User: How can a binder cover a surface where greasy side chains lie among charged ones, without burying a charge that has no partner? The target is a carboxymuconolactone decarboxylase family protein from Alphaproteobacteria.

Target sequence: MARLPYPDPKDLPEDARKLLETLPPLNIFRMIAGSGASFVPFMALINAYLNEGTLDDELRELVILRVGHLCGSAYELHHHVRVSRGLGLSEARIAATAGTLPSPHLSEAENAALAFADDLVAHVKADKALFDAARKHLGDTGIQELAIIVGVYLLVCRYLETFEIELEEKEIEGDSLEDIKRSLESQ

Starting minibinder, 86 residues: NEKEEAMIAFIQAFSLLLILLDAVDHELEDEDLSEEDKEELEEAYEKGLQLLKDLFKGDKNPKDVAEEAKKMIEELIEQSEKRKKQ

Modelled complex:
């Protein structure tokens, strides 16, 4: 059960309500729709790095999974393991994000990126040697994107955990497909 | 504006695919599934994964991905209801 009630769409500002009504009923969207000024920028930020970033898609997902593991976010991990499988990452590579670094299943660039992510999550400032190793592979733009995406998913995991946002799959039990059916009909 | 519409379309498609995969995994937990039903659900799961790849690679228009995902969810629900009545 989430720490706050999911907002009643009728109580949202009209623009937030209309945007939420266009989205499938992911629980993170239902909750953050009540955040006021943050809703549209949050959606734009997610879109920028999932859809429009310059980092390699597979490397990006490995970093997201790593941050999910560091934060213990079951919600983040549940969804992004599926994304990783869709992109073609092997189970060994997905599992490596939970393990010790360096991993023999990951490239040198991927190991450097995850080690950088570990240090950035554990400390506000990543160590220079880890920064230089990741930058060597990613370049100046890539290292900036990497640092930002680590911060974004740390923010996402903190939000999910602090508000105790539940996995949607817990709502699929028994009659939960009816809720999905009802949501699709309202679109 | 066109940029906001493109963002919404991508997120709609992405979110529908996550819901589809959750729903397929839920249906696959039924230990009484026939071999045929299990194979159809596994095929739906693989199609969902392929649509995720198409979306992230830009190989399909996000609106088309969302429509396909929605149709797959609707078919999944219909087939699930038929199995429960048998």
């Amino acid at each position: 059960m989430a720490r706050l009630p999911y907002p009643d769409p009728k109580d949202l500002p009209e623009d937030a309500r209309k945007l939420l009504e266009t989205l499938p009923p992911l629980n993170i969207f239902r909750m953050i729709a009540g955040s006021g000024a943050s809703f549209v920028p949050f959606m734009a930020l997610i879109n920028a790095y999932l859809n429009e970033g310059t980092l390699d898609d597979e490397l990006r997902e490995l970093v997201i999974l790593r941050v999910g593991h560091l934060c213990g976010s079951a919600y983040e991990l549940h969804h992004h393991v599926r994304v990783s499988r869709g992109l073609g990452l092997s189970e060994a590579r997905i599992a490596a994000t939970a393990g010790t670094l360096p991993s023999p299943h990951l490239s040198e660039a991927e190991n450097a990126a995850l080690a950088f992510a570990d240090d950035l999550v554990a400390h506000v400032k990543a160590d220079k040697a880890l920064f230089d190793a990741a930058r060597k592979h990613l370049g100046d733009t890539g290292i900036q994107e990497l640092a930002i995406i680590v911060g974004v998913y740390l923010l996402v995991c903190r939000y999910l955990e602090t508000f105790e946002i539940e996995l949607e799959e817990k709502e699929i039990e028994g009659d939960s497909l009816e809720d999905i059916k009802r949501s699709l009909e309202s679109q | 504006n066109e940029k906001e519409e493109a963002m919404i379309a991508f997120i709609q498609a992405f979110s529908l695919l996550l819901i589809l995969l959750d729903a397929v995994d839920h249906e696959l937990e039924d230990e009484d599934l026939s071999e045929e039903d299990k194979e159809e659900l596994e095929e739906a799961y693989e199609k969902g994964l392929q649509l995720l790849k198409d979306l992230f690679k830009g190989d399909k228009n996000p609106k088309d991905v969302a429509e396909e995902a929605k149709k797959m969810i609707e078919e999944l629900i219909e087939q699930s209801e038929k199995r429960k009545k048998q």

Expert: In general, it must match nonpolar patches in shape and give polar groups partners or access to water. This binder lays its first helix across the site, with the other two alongside. All structures and mutation effects here are inferred from computational predictions, not measured.

User: In the binder's helix 1, Phe10 touches target Leu50 and Asn51, Gln12 hydrogen-bonds to target Thr22, and Ile19 meets target Pro24, Pro25, Leu26 and Ile180. Are arginine in place of Phe10, methionine in place of Gln12 and glutamine in place of Ile19 an upgrade?

Expert: No, they are a predicted downgrade, so the starting design remains the template, the best so far. Arg10 hydrogen-bonds to target Asn51 but leaves Leu50, Met12 loses the hydrogen bond, and Gln19 leaves both prolines. Any of these losses could contribute.

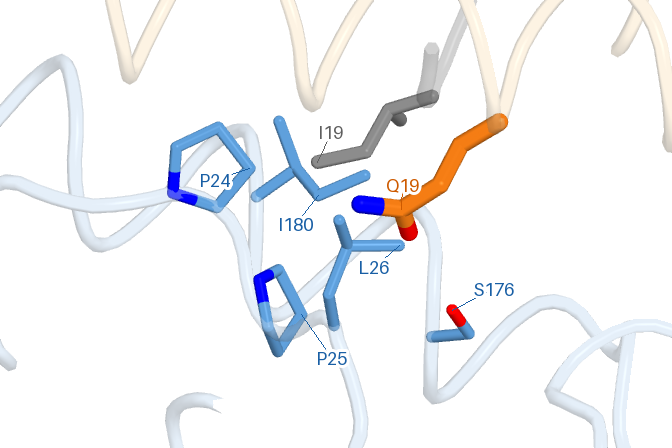
Glutamine (orange) in place of Ile19 (gray), with target Pro24, Pro25, Leu26 and Ile180 (blue). These views use one predicted model apiece and draw its polar contacts as dashes; the discussion ignores those that don't recur across predictions.

User: Leu18 touches target His79. In helix 2, Tyr45 grazes target Arg82 and Arg85, while Phe56 meets target Leu50, Arg60, Val83 and Leu87. Do valine in place of Leu18, phenylalanine in place of Tyr45 and tyrosine in place of Phe56 leave binding intact?

Expert: No, they severely impair predicted binding. No reliable bound arrangement emerges, so contacts cannot identify the cause.

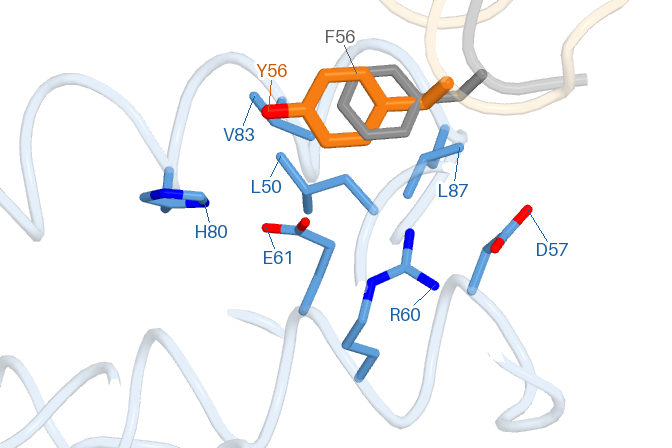
Tyrosine in place of Phe56, with target Leu50, Arg60, Val83 and Leu87.

User: Glu74, in helix 3, just brushes target Leu184. What would you expect from phenylalanine in place of Glu74?

Expert: Expect roughly unchanged binding, and the template stays. The ring rests against target Lys181, Leu184 and Glu185, perhaps too exposed there to add much.

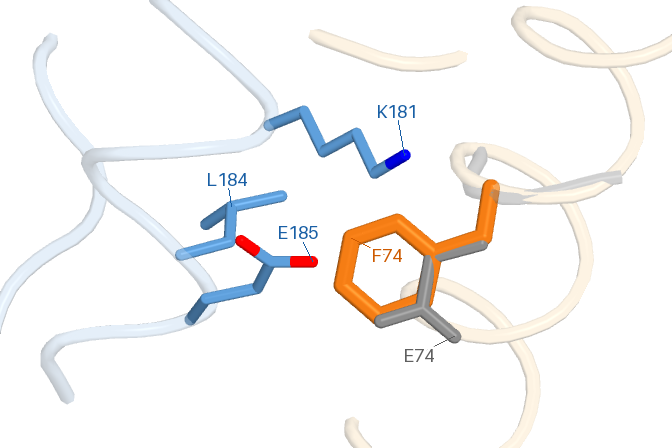
Phenylalanine in place of Glu74, with target Lys181, Leu184 and Glu185.

User: Would weaker binding be expected with phenylalanine in place of Leu18, which touches target His79?

Expert: No, better binding is predicted, and this variant becomes the template. Phe18 keeps target His79 and reaches Leu26 and Val83. The larger ring probably fills a mostly nonpolar space that leucine leaves open.

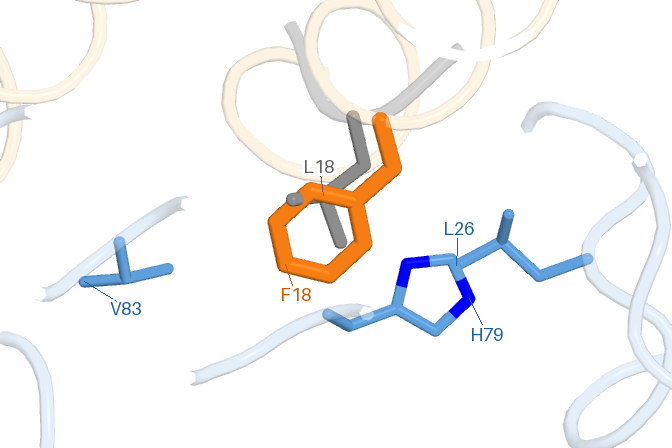
Phenylalanine in place of Leu18, with target Leu26, His79 and Val83.

User: Ser15 touches target Pro24 and Leu26, binder Leu16 touches that same proline, and Asp25 forms a salt bridge with target Arg82. Are tyrosine in place of Ser15, methionine in place of Leu16 and glutamate in place of Asp25 an upgrade?

Expert: No, they are a large predicted downgrade. Tyr15 reaches target Phe29, which binder Ile11 and Phe14 lose. Met16 adds target Leu184, and Glu25 keeps the bridge but nears target Glu169. Crowding and charge repulsion are both plausible.

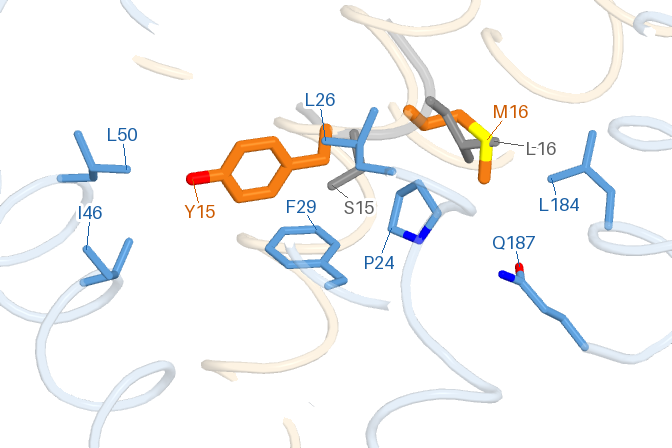
Tyrosine in place of Ser15 and methionine in place of Leu16, with target Pro24, Leu26, Phe29 and Leu184.

User: Leu16 lies against target Pro24, while binder Lys47 and Glu74 have no stable partners. Do asparagine in place of Leu16, glutamine in place of Lys47 and phenylalanine in place of Glu74 leave binding intact?

Expert: Yes, and they improve it in the prediction, so all three join the template. Asn16 hydrogen-bonds to target Gln187, Phe74 touches target Leu184, and Gln47 stays clear. Binder Gln12 also gains a second hydrogen bond to target Thr22. The polar pairings may explain the gain, though no mutation can take sole credit.

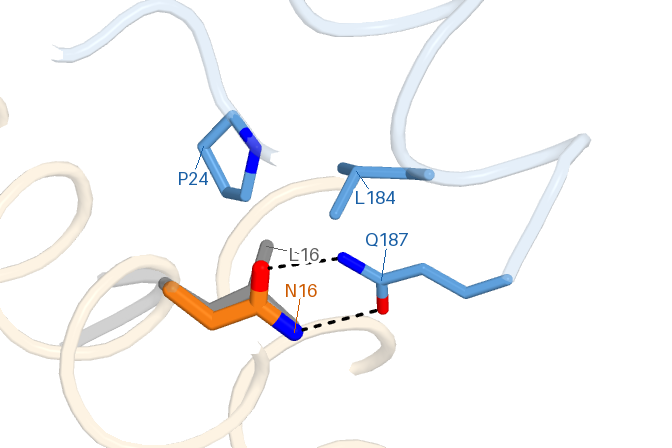
Asparagine in place of Leu16, with target Pro24, Leu184 and Gln187.

User: Ser15 meets target Pro24 and Leu26, Leu52 in helix 2 meets target Val83, and binder loop residue Asp59 has no lasting contact. What would you expect from glycine in place of Ser15, phenylalanine in place of Leu52 and isoleucine in place of Asp59?

Expert: Much weaker binding is expected. Gly15 hardly reaches the target, Phe52 keeps target Val83, and Ile59 stays clear. Glycine may loosen the helix, or the ring may fit poorly.

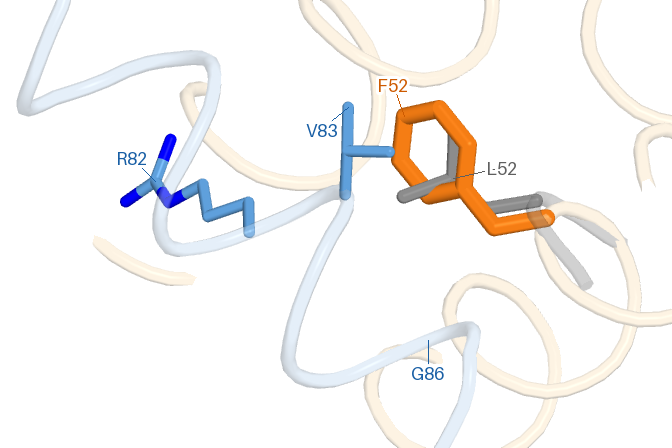
Phenylalanine in place of Leu52, with target Arg82, Val83 and Gly86.

User: Would weaker binding be predicted with only phenylalanine in place of Leu52, beside target Val83?

Expert: Yes, much weaker binding is predicted. The ring adds target Arg82 and Gly86, but binder Gln12 loses a hydrogen bond to target Thr22 and binder Phe14 leaves target Phe29. Extra bulk here seems to shift helix 1, so more local contact need not help.

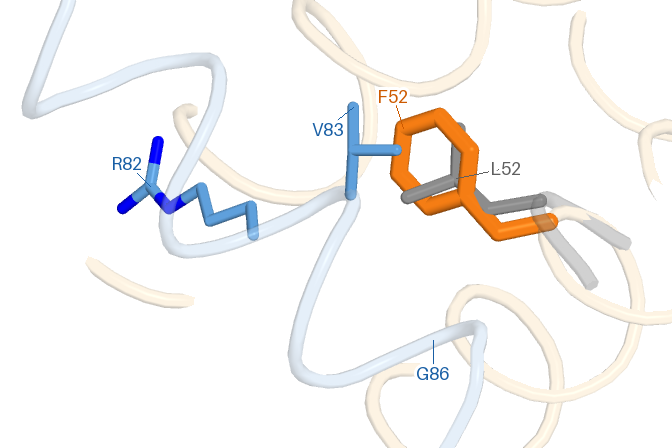
Phenylalanine in place of Leu52, beside target Arg82, Val83 and Gly86.

User: Tyr45 only skims target Arg82. Is valine in place of Tyr45 an upgrade?

Expert: No, it is a steep predicted downgrade, with no dependable placement on the target. So faint a contact does not explain this. Tyrosine may support the binder's own fold, and valine generally suits helices poorly.

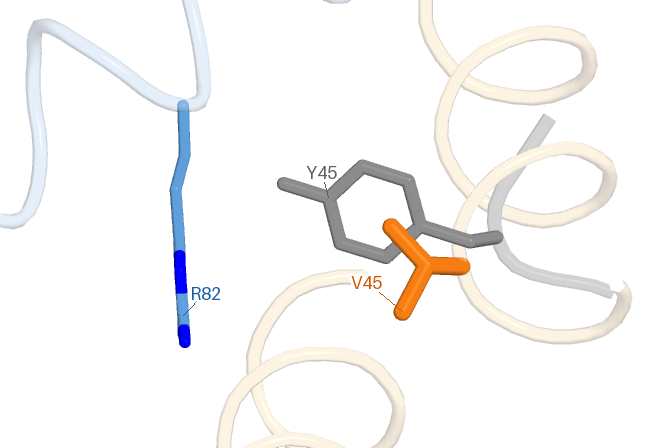
Valine in place of Tyr45, with target Arg82.

User: Gln12 hydrogen-bonds to both the backbone and side chain of target Thr22 and touches target Gln187. Does histidine in place of Gln12 leave binding intact?

Expert: No, it greatly impairs modelled binding. His12 lies against target Thr22, Leu23 and Pro24 but keeps only the backbone bond. Glutamine's flexible amide probably fits this edge better than a rigid ring.

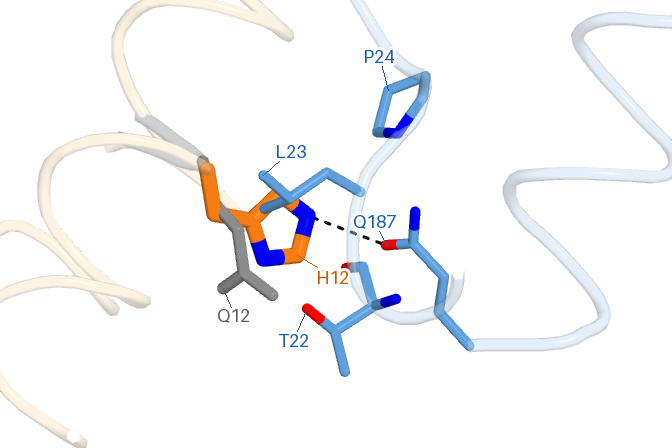
Histidine in place of Gln12, with target Thr22, Leu23, Pro24 and Gln187.

User: Glu39, in helix 2, has no persistent target contact. What would you expect from lysine in place of Glu39?

Expert: Expect about the same binding, with the template unchanged. Lys39 also stays off the target, which probably explains why reversing the charge matters little.

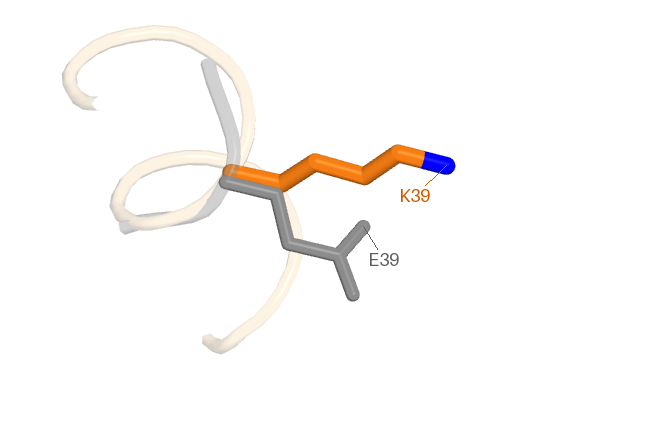
Lysine in place of Glu39, with no target residue close enough to draw.

User: Phe10 covers target Asn47, Leu50 and Asn51. Would weaker binding be expected with serine in place of Phe10?

Expert: Yes, far weaker binding is predicted, and the binder's position becomes uncertain. Small, polar serine presumably cannot replace the ring's broad contact with that target helix.

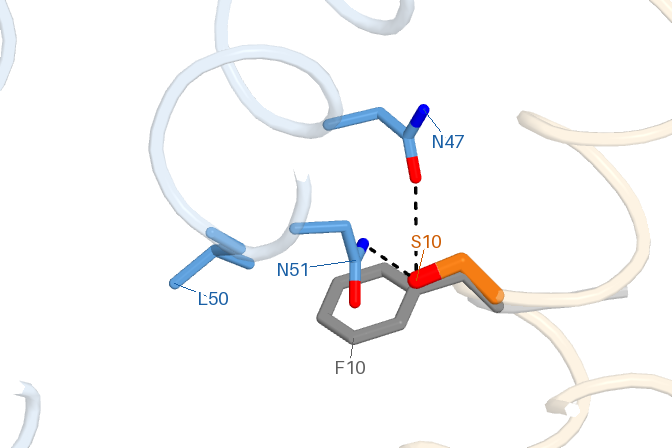
Serine in place of Phe10, with target Asn47, Leu50 and Asn51.

User: Phe18 meets target Leu26, His79 and Val83, while binder Leu49 and Leu52 touch target Gly86 and Val83, respectively. Are tryptophan in place of Phe18, lysine in place of Leu49 and glutamate in place of Leu52 an upgrade?

Expert: No, they are a major predicted downgrade, yielding no trustworthy complex. An oversized ring or charges at nonpolar contacts could be responsible, but the effects cannot be separated.

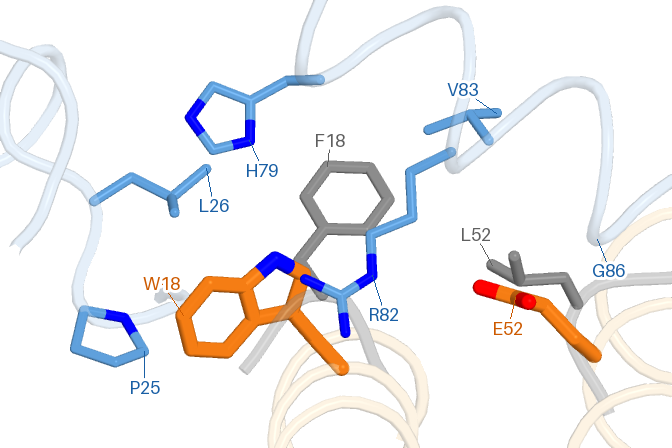
Tryptophan in place of Phe18 and glutamate in place of Leu52, with target Leu26, His79, Val83 and Gly86.

User: Binder loop residue Leu33 has no regular partner, Leu52 touches target Val83, and Lys53 grazes target Gly86 and Leu87. Do alanine in place of Leu33, phenylalanine in place of Leu52 and tyrosine in place of Lys53 leave binding intact?

Expert: No, they impair predicted binding. Phe52 touches target Val83 and Gly86, and helix 1 again loses its Phe14 contact with target Phe29 and a bond to target Thr22. Tyr53 settles on target Leu87, possibly explaining why the loss is milder than with Phe52 alone.

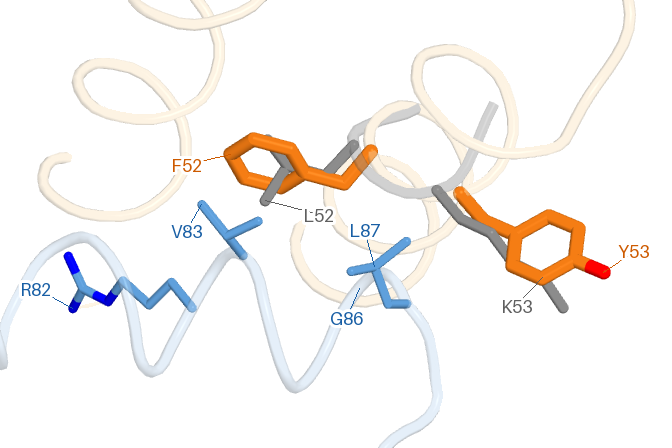
Phenylalanine in place of Leu52 and tyrosine in place of Lys53, with target Val83, Gly86 and Leu87.

User: Ile73, in helix 3, rests on target Leu184. What would you expect from leucine in place of Ile73?

Expert: Expect essentially unchanged binding, so the template keeps isoleucine. Leu73 holds the same contact, suggesting that either nonpolar shape serves.

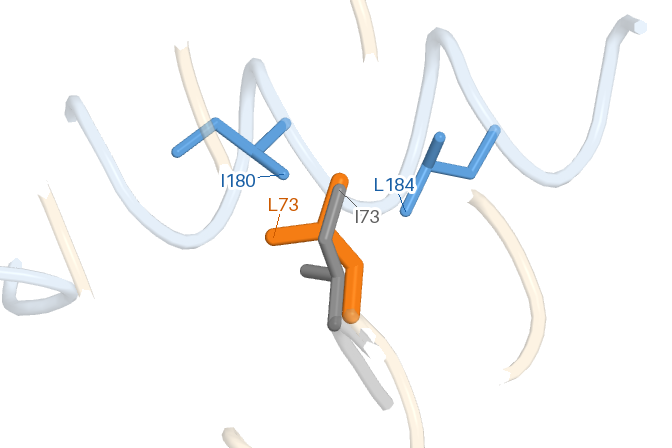
Leucine in place of Ile73, with target Ile180 and Leu184.

User: Phe56 sits against target Leu50 and Val83. Would weaker binding be expected with aspartate in place of Phe56?

Expert: Yes, a large loss is predicted. Asp56 forms a salt bridge with target Arg60 and touches Leu87, but gives up both former partners and lies near target Asp57 and Glu61. Lost nonpolar cover and repulsion likely outweigh the bridge.

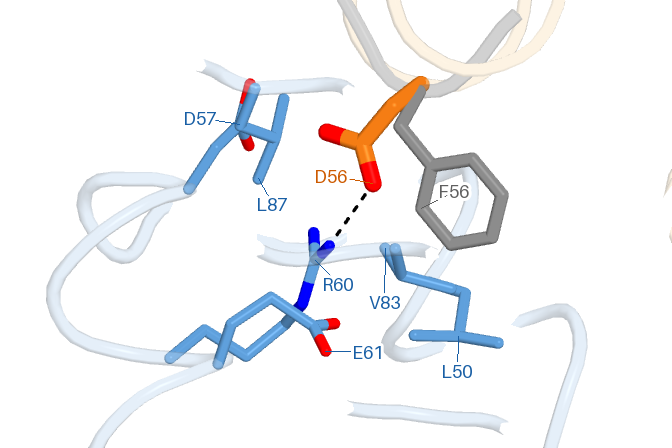
Aspartate in place of Phe56, with target Leu50, Asp57, Arg60, Glu61 and Val83.

User: Asp25, in helix 1, pairs with target Arg82. Is glutamate in place of Asp25, by itself, an upgrade?

Expert: No, it is a sharp computed downgrade. Glu25 approaches target Glu169, and here the salt bridge is lost. The earlier Glu25 variant keeps the bridge yet also fares badly, so the shared problem may be a longer side chain carrying its charge toward another acid.

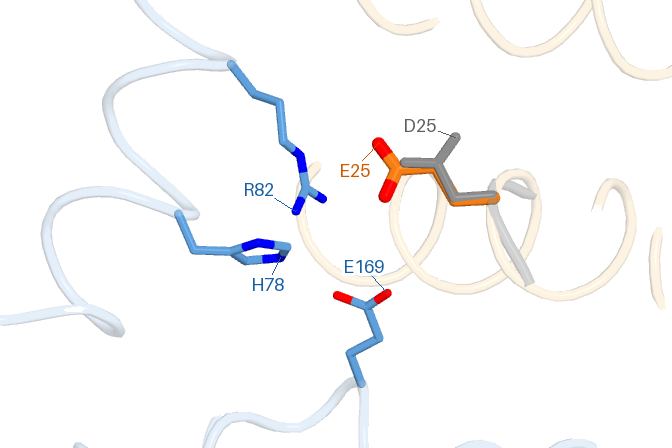
Glutamate in place of Asp25, with target His78, Arg82 and Glu169.

User: Ile11 touches target Phe29 and Met43, binder Leu52 touches target Val83, and Leu76 in helix 3 touches target Ile172. Do valine in place of Ile11, threonine in place of Leu52 and glutamine in place of Leu76 leave binding intact?

Expert: No, predicted binding suffers greatly. Val11 keeps its partners and adds target Leu23, Thr52 trades target Val83 for Gly86, and Gln76 loses contact. The two polar replacements may cost nonpolar packing, though neither is tested alone.

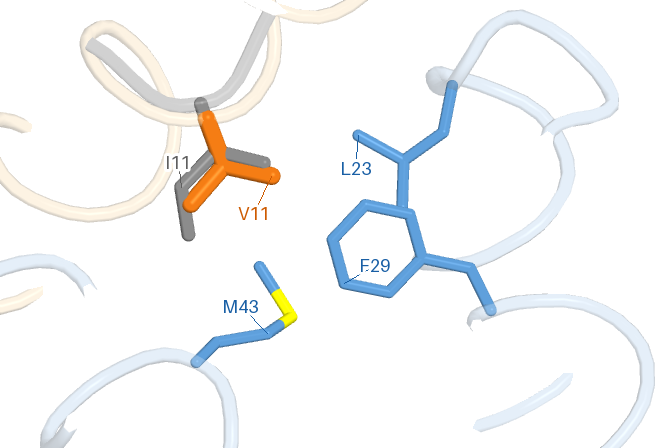
Valine in place of Ile11, with target Leu23, Phe29 and Met43.

User: Which design is best overall?

Expert: It carries asparagine in place of Leu16, phenylalanine in place of Leu18, glutamine in place of Lys47 and phenylalanine in place of Glu74. It is predicted to bind far better than the starting design, with a confidently modelled interface.

Final sequence: NEKEEAMIAFIQAFSNLFILLDAVDHELEDEDLSEEDKEELEEAYEQGLQLLKDLFKGDKNPKDVAEEAKKMIFELIEQSEKRKKQ

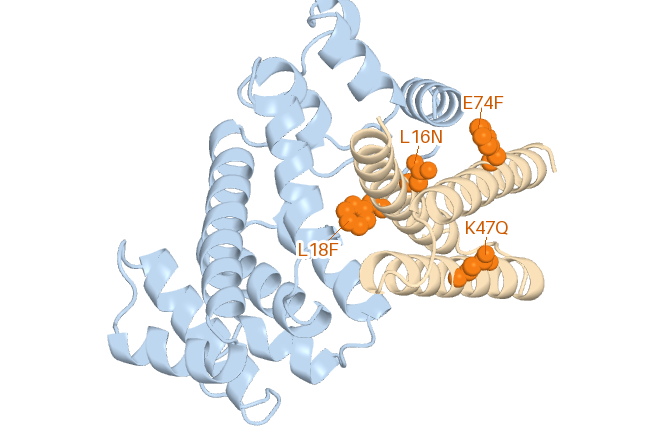
The final complex, with the target pale blue, the binder pale orange and the mutated side chains as orange spheres.

User: What does this target want from a binder?

Expert: The predictions favor nonpolar side chains sized to their sites: Phe10 on the target helix bearing Leu50, Phe18 among target Leu26, His79 and Val83, Phe56 over target Leu50 and Val83, and Leu52 beside target Val83. They also favor keeping binder Tyr45, possibly for the fold.

Among polar contacts, they favor Gln12 bonding to target Thr22 and the short Asp25 pairing with target Arg82. Asn16 bonding to target Gln187 looks useful, though it arrives with other mutations. Binder positions 39, 73 and 74 tolerate the replacements tried.

The predictions argue against phenylalanine at binder position 52, serine at 10, histidine at 12 and valine at 45. They also disfavor placing an acid near the target's own acids, as glutamate at 25 and aspartate at 56 do, even when a salt bridge is within reach.